Client: Our target is a helix-turn-helix DNA binding domain protein: MTTIAARPLNVIANEIKRDWAKPFYGAAPYLDAMAALGDIDERYGCYSAEFIVLGFLANSGSWRGQVARRIKKELTDILG

The starting antibody Fv is: VH: EVQLVQSGAEVKKPGESLKISCKGSGYTFIDYVYGWVRQMPGKGLEWMGIILVDQSVTRYSPSFQGQVTISADKSITTAYLQWSSLKASDTAMYYCARAIGPSYYAYWGQGTLVTVSS VL: DIVMTQTPLSSPVTLGQPASISCRSSQSLLFLFGLSALSWLQQRPGQPPRLLIYDASTRASGVPDRFSGSGAGTDFTLKISRVEAEDVGVYYCMQGVQPPFTFGGGTKVEIK

Co-folded model of the target and the binder:
Amino acid sequence: MTTIAARPLNVIANEIKRDWAKPFYGAAPYLDAMAALGDIDERYGCYSAEFIVLGFLANSGSWRGQVARRIKKELTDILG
Amino acid sequence: EVQLVQSGAEVKKPGESLKISCKGSGYTFIDYVYGWVRQMPGKGLEWMGIILVDQSVTRYSPSFQGQVTISADKSITTAYLQWSSLKASDTAMYYCARAIGPSYYAYWGQGTLVTVSS
Amino acid sequence: DIVMTQTPLSSPVTLGQPASISCRSSQSLLFLFGLSALSWLQQRPGQPPRLLIYDASTRASGVPDRFSGSGAGTDFTLKISRVEAEDVGVYYCMQGVQPPFTFGGGTKVEIK
Repeated sequence: MTTIAARPLNVIANEIKRDWAKPFYGAAPYLDAMAALGDIDERYGCYSAEFIVLGFLANSGSWRGQVARRIKKELTDILG
Repeated sequence: EVQLVQSGAEVKKPGESLKISCKGSGYTFIDYVYGWVRQMPGKGLEWMGIILVDQSVTRYSPSFQGQVTISADKSITTAYLQWSSLKASDTAMYYCARAIGPSYYAYWGQGTLVTVSS
Repeated sequence: DIVMTQTPLSSPVTLGQPASISCRSSQSLLFLFGLSALSWLQQRPGQPPRLLIYDASTRASGVPDRFSGSGAGTDFTLKISRVEAEDVGVYYCMQGVQPPFTFGGGTKVEIK
């Protein structure tokens, strides 16, 4: 885990929303939660940021393209 | 239709290795998210872990961390559960399930009975 | 870990009569927009588990409307309005709030 290199989750989420204008409905709640989080060590209510990112990735199969591949790798690296 | 077909029952001795499989099919099956669930004889269900196949991300229950390996081959939509050294206490039914998100297990395989005895 | 407590352990029911199963979590299961990450599974004898209810109250595809789920937060109920012979089996609640995901101990529904 590299705490210095990781972009905040909300910044990542905003880029996702720009590239994936109509996200799969199962991904939308996780994406909205990511937009409220900064750091992977934070919590959204009783949910860890780690679980939120995992939930987004688990629902992201239909999101494709160069931006999608890059961001999915970025999130995977954040998860460790 | 979505189907999960698991490999057949196994009879093994303590100390042997084992890798069981779960093949998903159905062209509407667009994500490669599998959970593994153990059911010991006469007991309830225990979540073992999950794999996001496309990202190669795994997460384990602490009870199973270091005890098993969850892996996948995305080219054939198959998830695996494996042990490097089986114990008699590993005797159980093992289910794979396709998760909708990380936590809703809508599709279940038929189960693989693993029997470990000397 | 979130502990899921189911009651009763066994529910013998006369055909055509209702059954009610309770599940209590040690922590709130609330997610975004008031959703609760709680599922109900049915396991008929000799069969794999089958999803009945997700998100506390939403019936999965193909599940008869005699099954209903209710509750939020920490207290959840599965009801079978009129038990049929095919409803015999063990019912589990499962929380999907955080790993490790955990199941209740199960409730056996049987015909008396």

How does it sit?

Consultant: The structures and binding effects here all come from computation, not measurement. Numbering is sequential along each chain; H: and L: mark the binder's heavy and light chains, and target residues have no prefix.

The heavy loops cover a helical patch around Phe51, Leu54, Leu57 and Ala58, with H:Arg59 forming a salt bridge to Glu50. CDR-L1 lies against Pro29, Tyr30 and Tyr47.

Client: The first trial combines H:p.Asp54Glu, H:p.Pro102Leu and L:p.Phe31Asn. H:Asp54 grazes Lys72, H:Pro102 meets Tyr30, Phe51 and Gly55, and L:Phe31 meets Pro29, Tyr30, Tyr47 and Ile52. What happens to binding?

Consultant: Predicted binding rises sharply, making this the incumbent, the design that later swaps build on. The longer H:Glu54 forms a salt bridge with Lys72, and H:Leu102 in CDR-H3 covers Phe51, Leu54, Gly55 and Ala58. H:Asp31 also pairs with Arg64. These gains probably outweigh the packing lost at L:Asn31, though no swap can be credited alone.

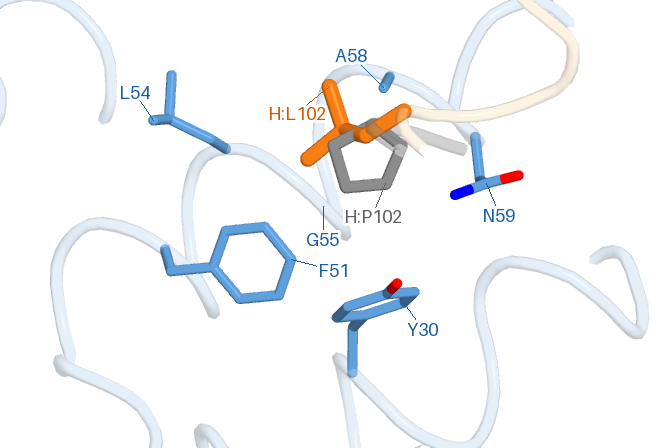
H:p.Pro102Leu, with the old side chain gray, the new one orange, and target residues including Phe51, Leu54 and Ala58 blue. The close-ups each come from a single predicted structure, whose polar contacts are dashed; the discussion ignores those that don't recur across predictions.

Client: L:Phe33 in CDR-L1 rests on Gly26, Pro29 and Tyr30. Explain what L:p.Phe33His does.

Consultant: It leaves predicted binding about unchanged, so the incumbent stays. Histidine keeps Gly26 and Pro29, suggesting this position can spare its Tyr30 contact.

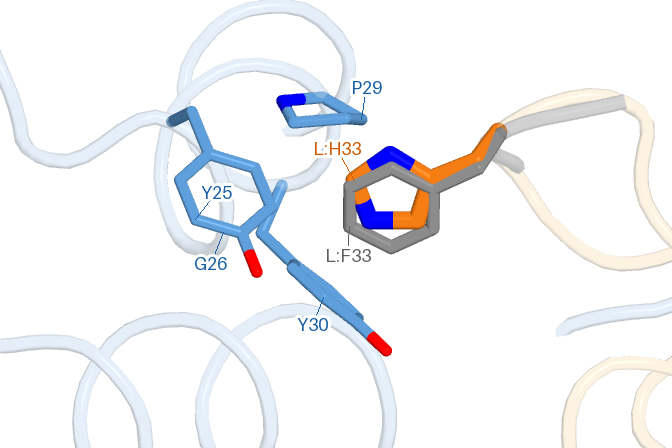
L:p.Phe33His beside Gly26, Pro29 and Tyr30.

Client: H:Asp31 touches Gly61 and Arg64, H:Gly101 skims Ala58 and Asn59, and L:Leu32 nestles among Pro29, Tyr30, Tyr44 and Tyr47. Does combining H:p.Asp31Gly, H:p.Gly101Asp and L:p.Leu32Gly cost us anything?

Consultant: Yes, modelled binding falls, and the swaps are dropped. H:Asp101 gains hydrogen bonds to Tyr30 and Asn59, but the glycines give up the Arg64 salt bridge and the leucine's packing, which probably matter more.

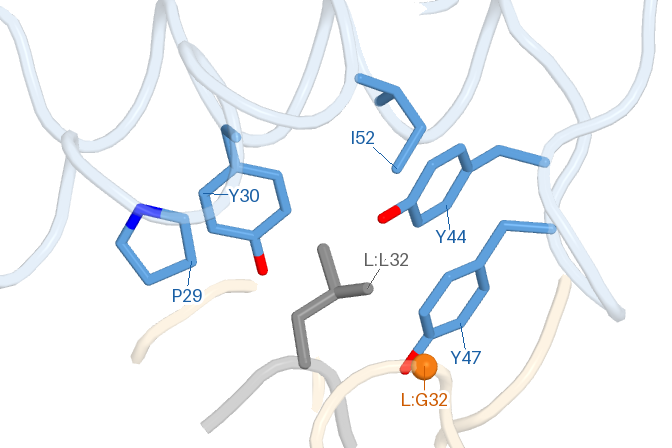
L:p.Leu32Gly among Pro29, Tyr30, Tyr44 and Tyr47.

Client: H:Asp31 and L:Leu32 therefore keep those contacts, while L:Phe101 brushes Phe51. What happens with H:p.Asp31Asn, L:p.Leu32Tyr and L:p.Phe101Tyr?

Consultant: Binding is expected to drop steeply, so the incumbent stands. Neutral H:Asn31 loses the Arg64 salt bridge, while both tyrosines keep their predecessors' partners. Lost charge pairing is a plausible cause, but the larger, more polar rings could contribute.

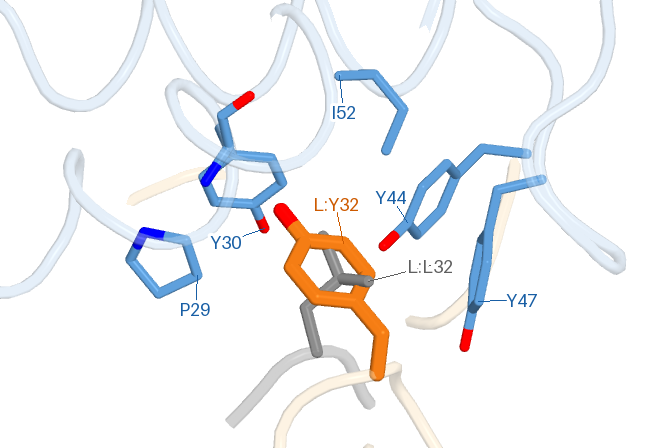
L:p.Leu32Tyr among Pro29, Tyr30, Tyr44 and Tyr47.

Client: H:Ile100 in CDR-H3 makes no lasting contact with the target. Explain the effect of H:p.Ile100Glu.

Consultant: It enhances predicted binding and joins the incumbent. Glutamate finds no stable partner on the target either, so the contacts don't explain the gain.

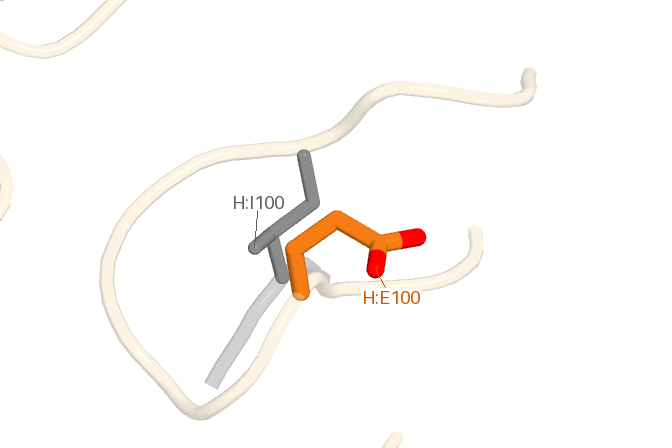
H:p.Ile100Glu, with no target residue near enough to draw.

Client: H:Leu52 lies on Leu54 and Leu57, H:Gly101 skims Ala58 and Asn59, and H:Leu102 covers Phe51, Leu54, Gly55 and Ala58. Is there a cost to H:p.Leu52Lys, H:p.Gly101Ala and H:p.Leu102Asp together?

Consultant: Yes, a large predicted loss, and none is kept. The complex is too uncertain for its contacts to be read. Putting charges in place of leucines that face a hydrophobic patch is the likely trouble.

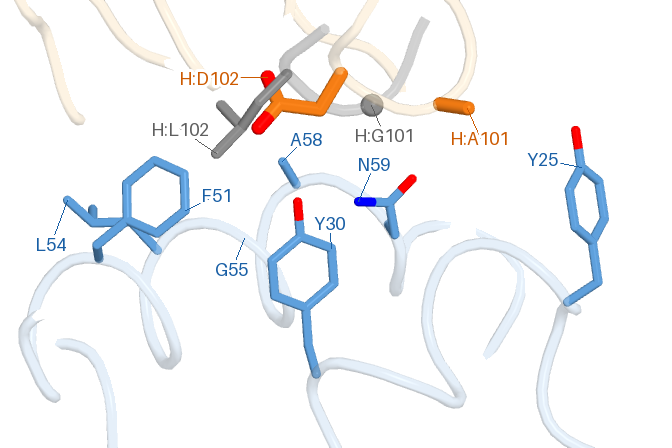
H:p.Leu102Asp and H:p.Gly101Ala near Phe51, Leu54, Ala58 and Asn59.

Client: H:Glu54 pairs with Lys72, H:Gly101 still skims Ala58 and Asn59, and L:Val97 touches Tyr47. What happens with H:p.Glu54Asp, H:p.Gly101Arg and L:p.Val97Leu?

Consultant: Computed binding stays roughly put, and the incumbent remains. The shorter aspartate loses the salt bridge, while H:Arg101 hydrogen-bonds to Tyr25 and lies against it and Gly26. L:Leu97 keeps Tyr47. Gain and loss may cancel.

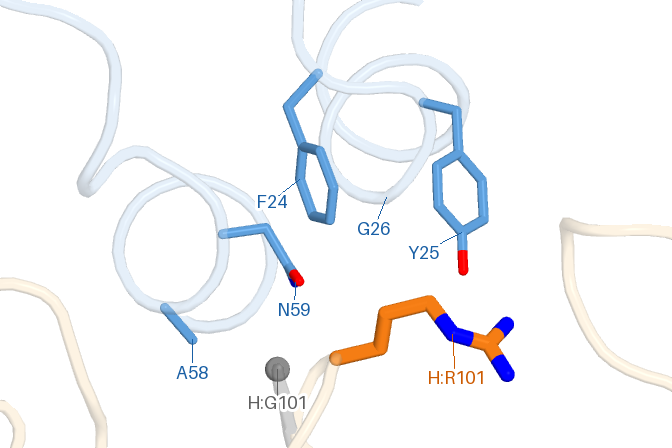
H:p.Gly101Arg near Tyr25, Gly26, Ala58 and Asn59.

Client: Back at L:Phe33, on Gly26, Pro29 and Tyr30, explain what L:p.Phe33Leu does.

Consultant: It leaves modelled binding much the same and isn't adopted. Leucine touches Tyr25 and Pro29, so an aromatic ring seems optional here.

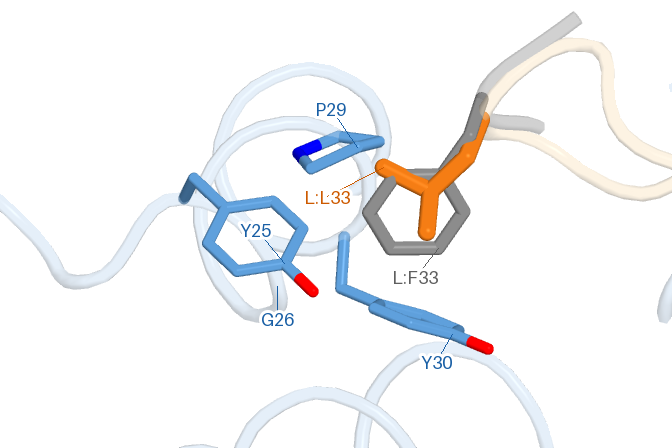
L:p.Phe33Leu beside Tyr25, Gly26, Pro29 and Tyr30.

Client: H:Glu54 in CDR-H2 has its salt bridge to Lys72. Does H:p.Glu54Arg cost us anything?

Consultant: Yes, predicted binding is far weaker, so glutamate stays. Arginine puts a positive charge beside Lys72, probably turning attraction into repulsion. That would explain why it fares worse than the variant carrying aspartate, which keeps the negative charge.

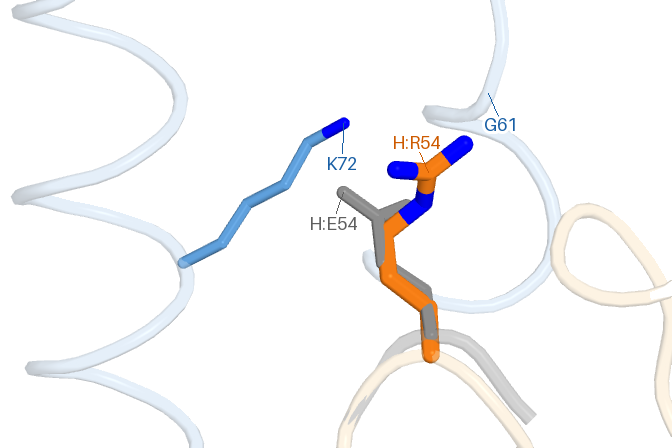
H:p.Glu54Arg with Gly61 and Lys72.

Client: H:Val57, also in CDR-H2, touches Leu79. What happens in the H:p.Val57Tyr variant?

Consultant: Binding is expected to stay about level, and valine remains. Tyrosine reaches Leu54 and Thr76 as well as Leu79, so there appears to be room for a ring but little reward.

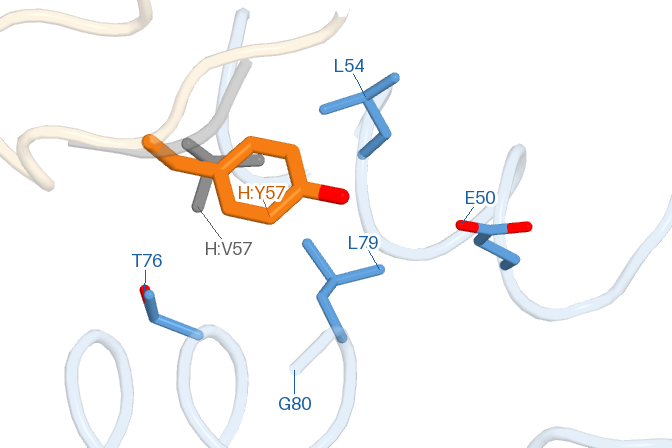
H:p.Val57Tyr near Leu54, Thr76 and Leu79.

Client: L:Leu35 in CDR-L1 has no regular partner on the target. Explain the effect of L:p.Leu35Lys.

Consultant: Predicted binding is essentially unchanged, and the incumbent stays. Lysine has no partner either, which probably explains why its charge is tolerated.

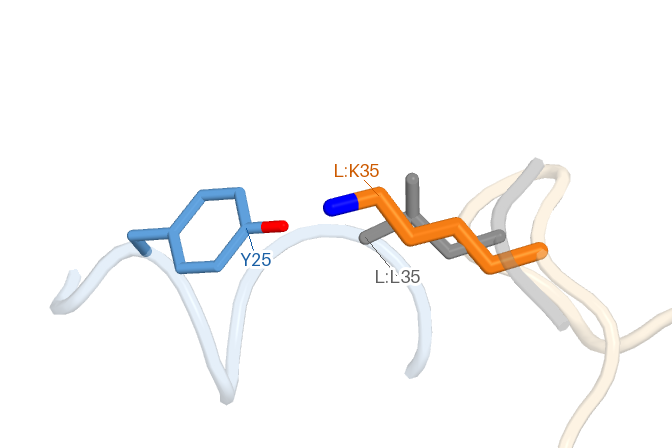
L:p.Leu35Lys with Tyr25.

Client: H:Leu52 meets Leu54 and Leu57, H:Leu102 covers Phe51, Leu54, Gly55 and Ala58, and L:Val97 touches Tyr47. Do H:p.Leu52Glu, H:p.Leu102Phe and L:p.Val97Ile together cost us binding?

Consultant: Yes, the computed loss is large, and they are set aside. H:Glu52 only grazes Leu57 and Ala58, H:Phe102 loses Phe51, and L:Ile97 keeps Tyr47. Poorer coverage of the hydrophobic patch, with a charge beside it, is a likely cause, though the swaps can't be separated.

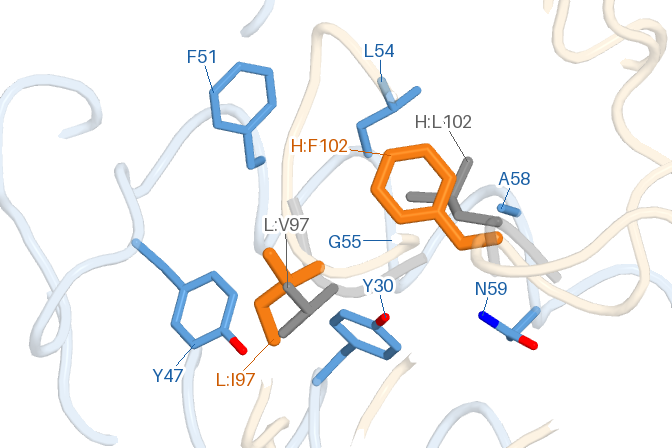
H:p.Leu102Phe and L:p.Val97Ile near Tyr47, Phe51, Leu54 and Ala58.

Client: Take H:Leu52 alone, against Leu54 and Leu57. What happens with H:p.Leu52Thr?

Consultant: Predicted binding goes down, so leucine stays. Threonine just brushes Leu54, and seems too short and polar to replace leucine's packing.

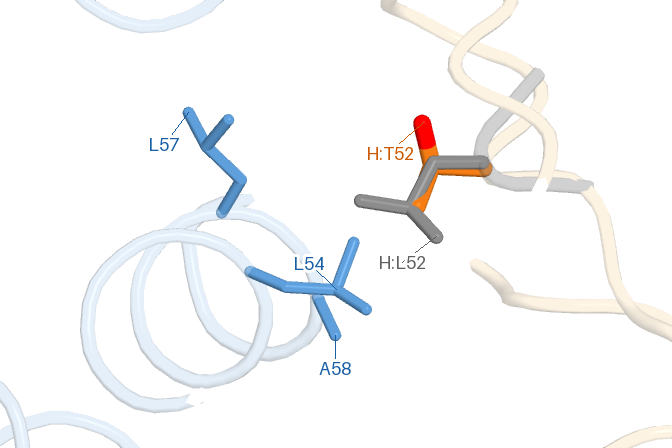
H:p.Leu52Thr beside Leu54, Leu57 and Ala58.

Client: L:Pro99 in CDR-L3 rests on Phe51. Explain what L:p.Pro99Leu does.

Consultant: It enhances modelled binding and enters the incumbent. Leucine still meets Phe51. Elsewhere, H:Val57 gains Thr76, H:Arg59 adds packing against Glu50 and L:Leu32 reaches Ile52, while H:Leu102 loses Gly55. A more flexible hydrophobic residue may let the whole interface settle better.

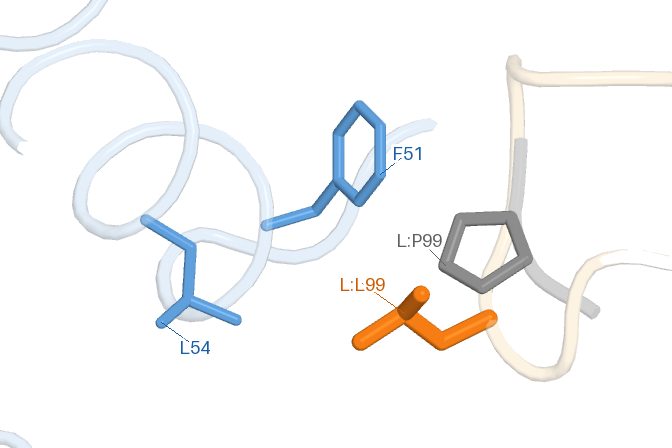
L:p.Pro99Leu beside Phe51 and Leu54.

Client: H:Leu52 still lies on Leu54 and Leu57. Does H:p.Leu52Phe cost us anything?

Consultant: Yes, binding is predicted to weaken, and leucine is retained. The ring adds Ala58, but H:Val57 loses Leu79 and H:Arg59 loses its packing against Glu50. The extra bulk may displace its neighbours.

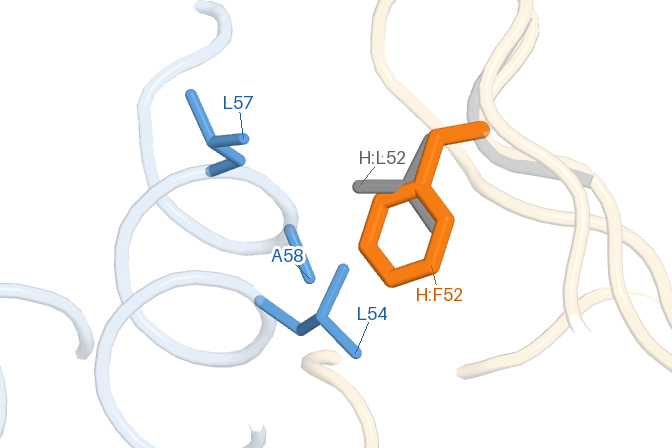
H:p.Leu52Phe beside Leu54, Leu57 and Ala58.

Client: L:Phe101 in CDR-L3 now sits against Phe51. What happens with L:p.Phe101Trp?

Consultant: Computed binding stays about level, so the incumbent holds. Tryptophan only skims Phe51, while H:Leu102 regains Gly55 and H:Arg59 loses its packing on Glu50, perhaps an even trade.

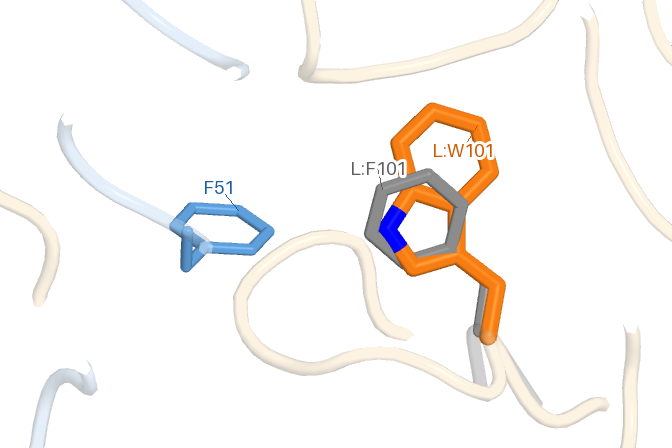
L:p.Phe101Trp beside Phe51.

Client: Which design comes out best?

Consultant: The incumbent carrying H:p.Asp54Glu, H:p.Ile100Glu, H:p.Pro102Leu, L:p.Phe31Asn and L:p.Pro99Leu. It is predicted to bind far better than the start, with a confidently modelled interface: VH: EVQLVQSGAEVKKPGESLKISCKGSGYTFIDYVYGWVRQMPGKGLEWMGIILVEQSVTRYSPSFQGQVTISADKSITTAYLQWSSLKASDTAMYYCARAEGLSYYAYWGQGTLVTVSS VL: DIVMTQTPLSSPVTLGQPASISCRSSQSLLNLFGLSALSWLQQRPGQPPRLLIYDASTRASGVPDRFSGSGAGTDFTLKISRVEAEDVGVYYCMQGVQLPFTFGGGTKVEIK

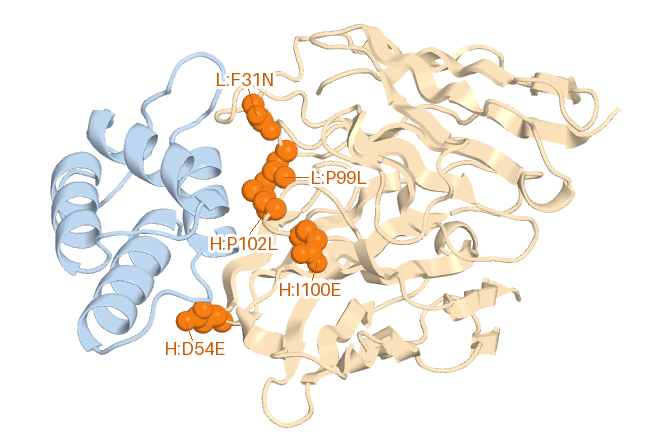
The final complex, with the target pale blue, the binder pale orange and side chains that differ from the start as orange spheres.

Client: So what does this target want from a binder?

Consultant: The predictions favor a hydrophobic centre, with leucines at H:52, H:102 and L:99 covering Phe51, Leu54, Leu57 and Ala58, and L:Leu32 among Pro29 and the nearby tyrosines. Around it they favor complementary charges: H:Glu54 to Lys72 and, less certainly, H:Asp31 to Arg64. H:Arg59 pairs with Glu50 but is never varied, and the evidence for H:31, H:102 and L:32 comes only from combined swaps. Glutamate is preferred over isoleucine at H:100, for unclear reasons.

H:57, L:33 and L:35 tolerate the swaps tried, as L:101 does tryptophan. The predictions argue against a positive charge facing Lys72, against shrinking or enlarging H:Leu52, and probably against any charge on the hydrophobic patch.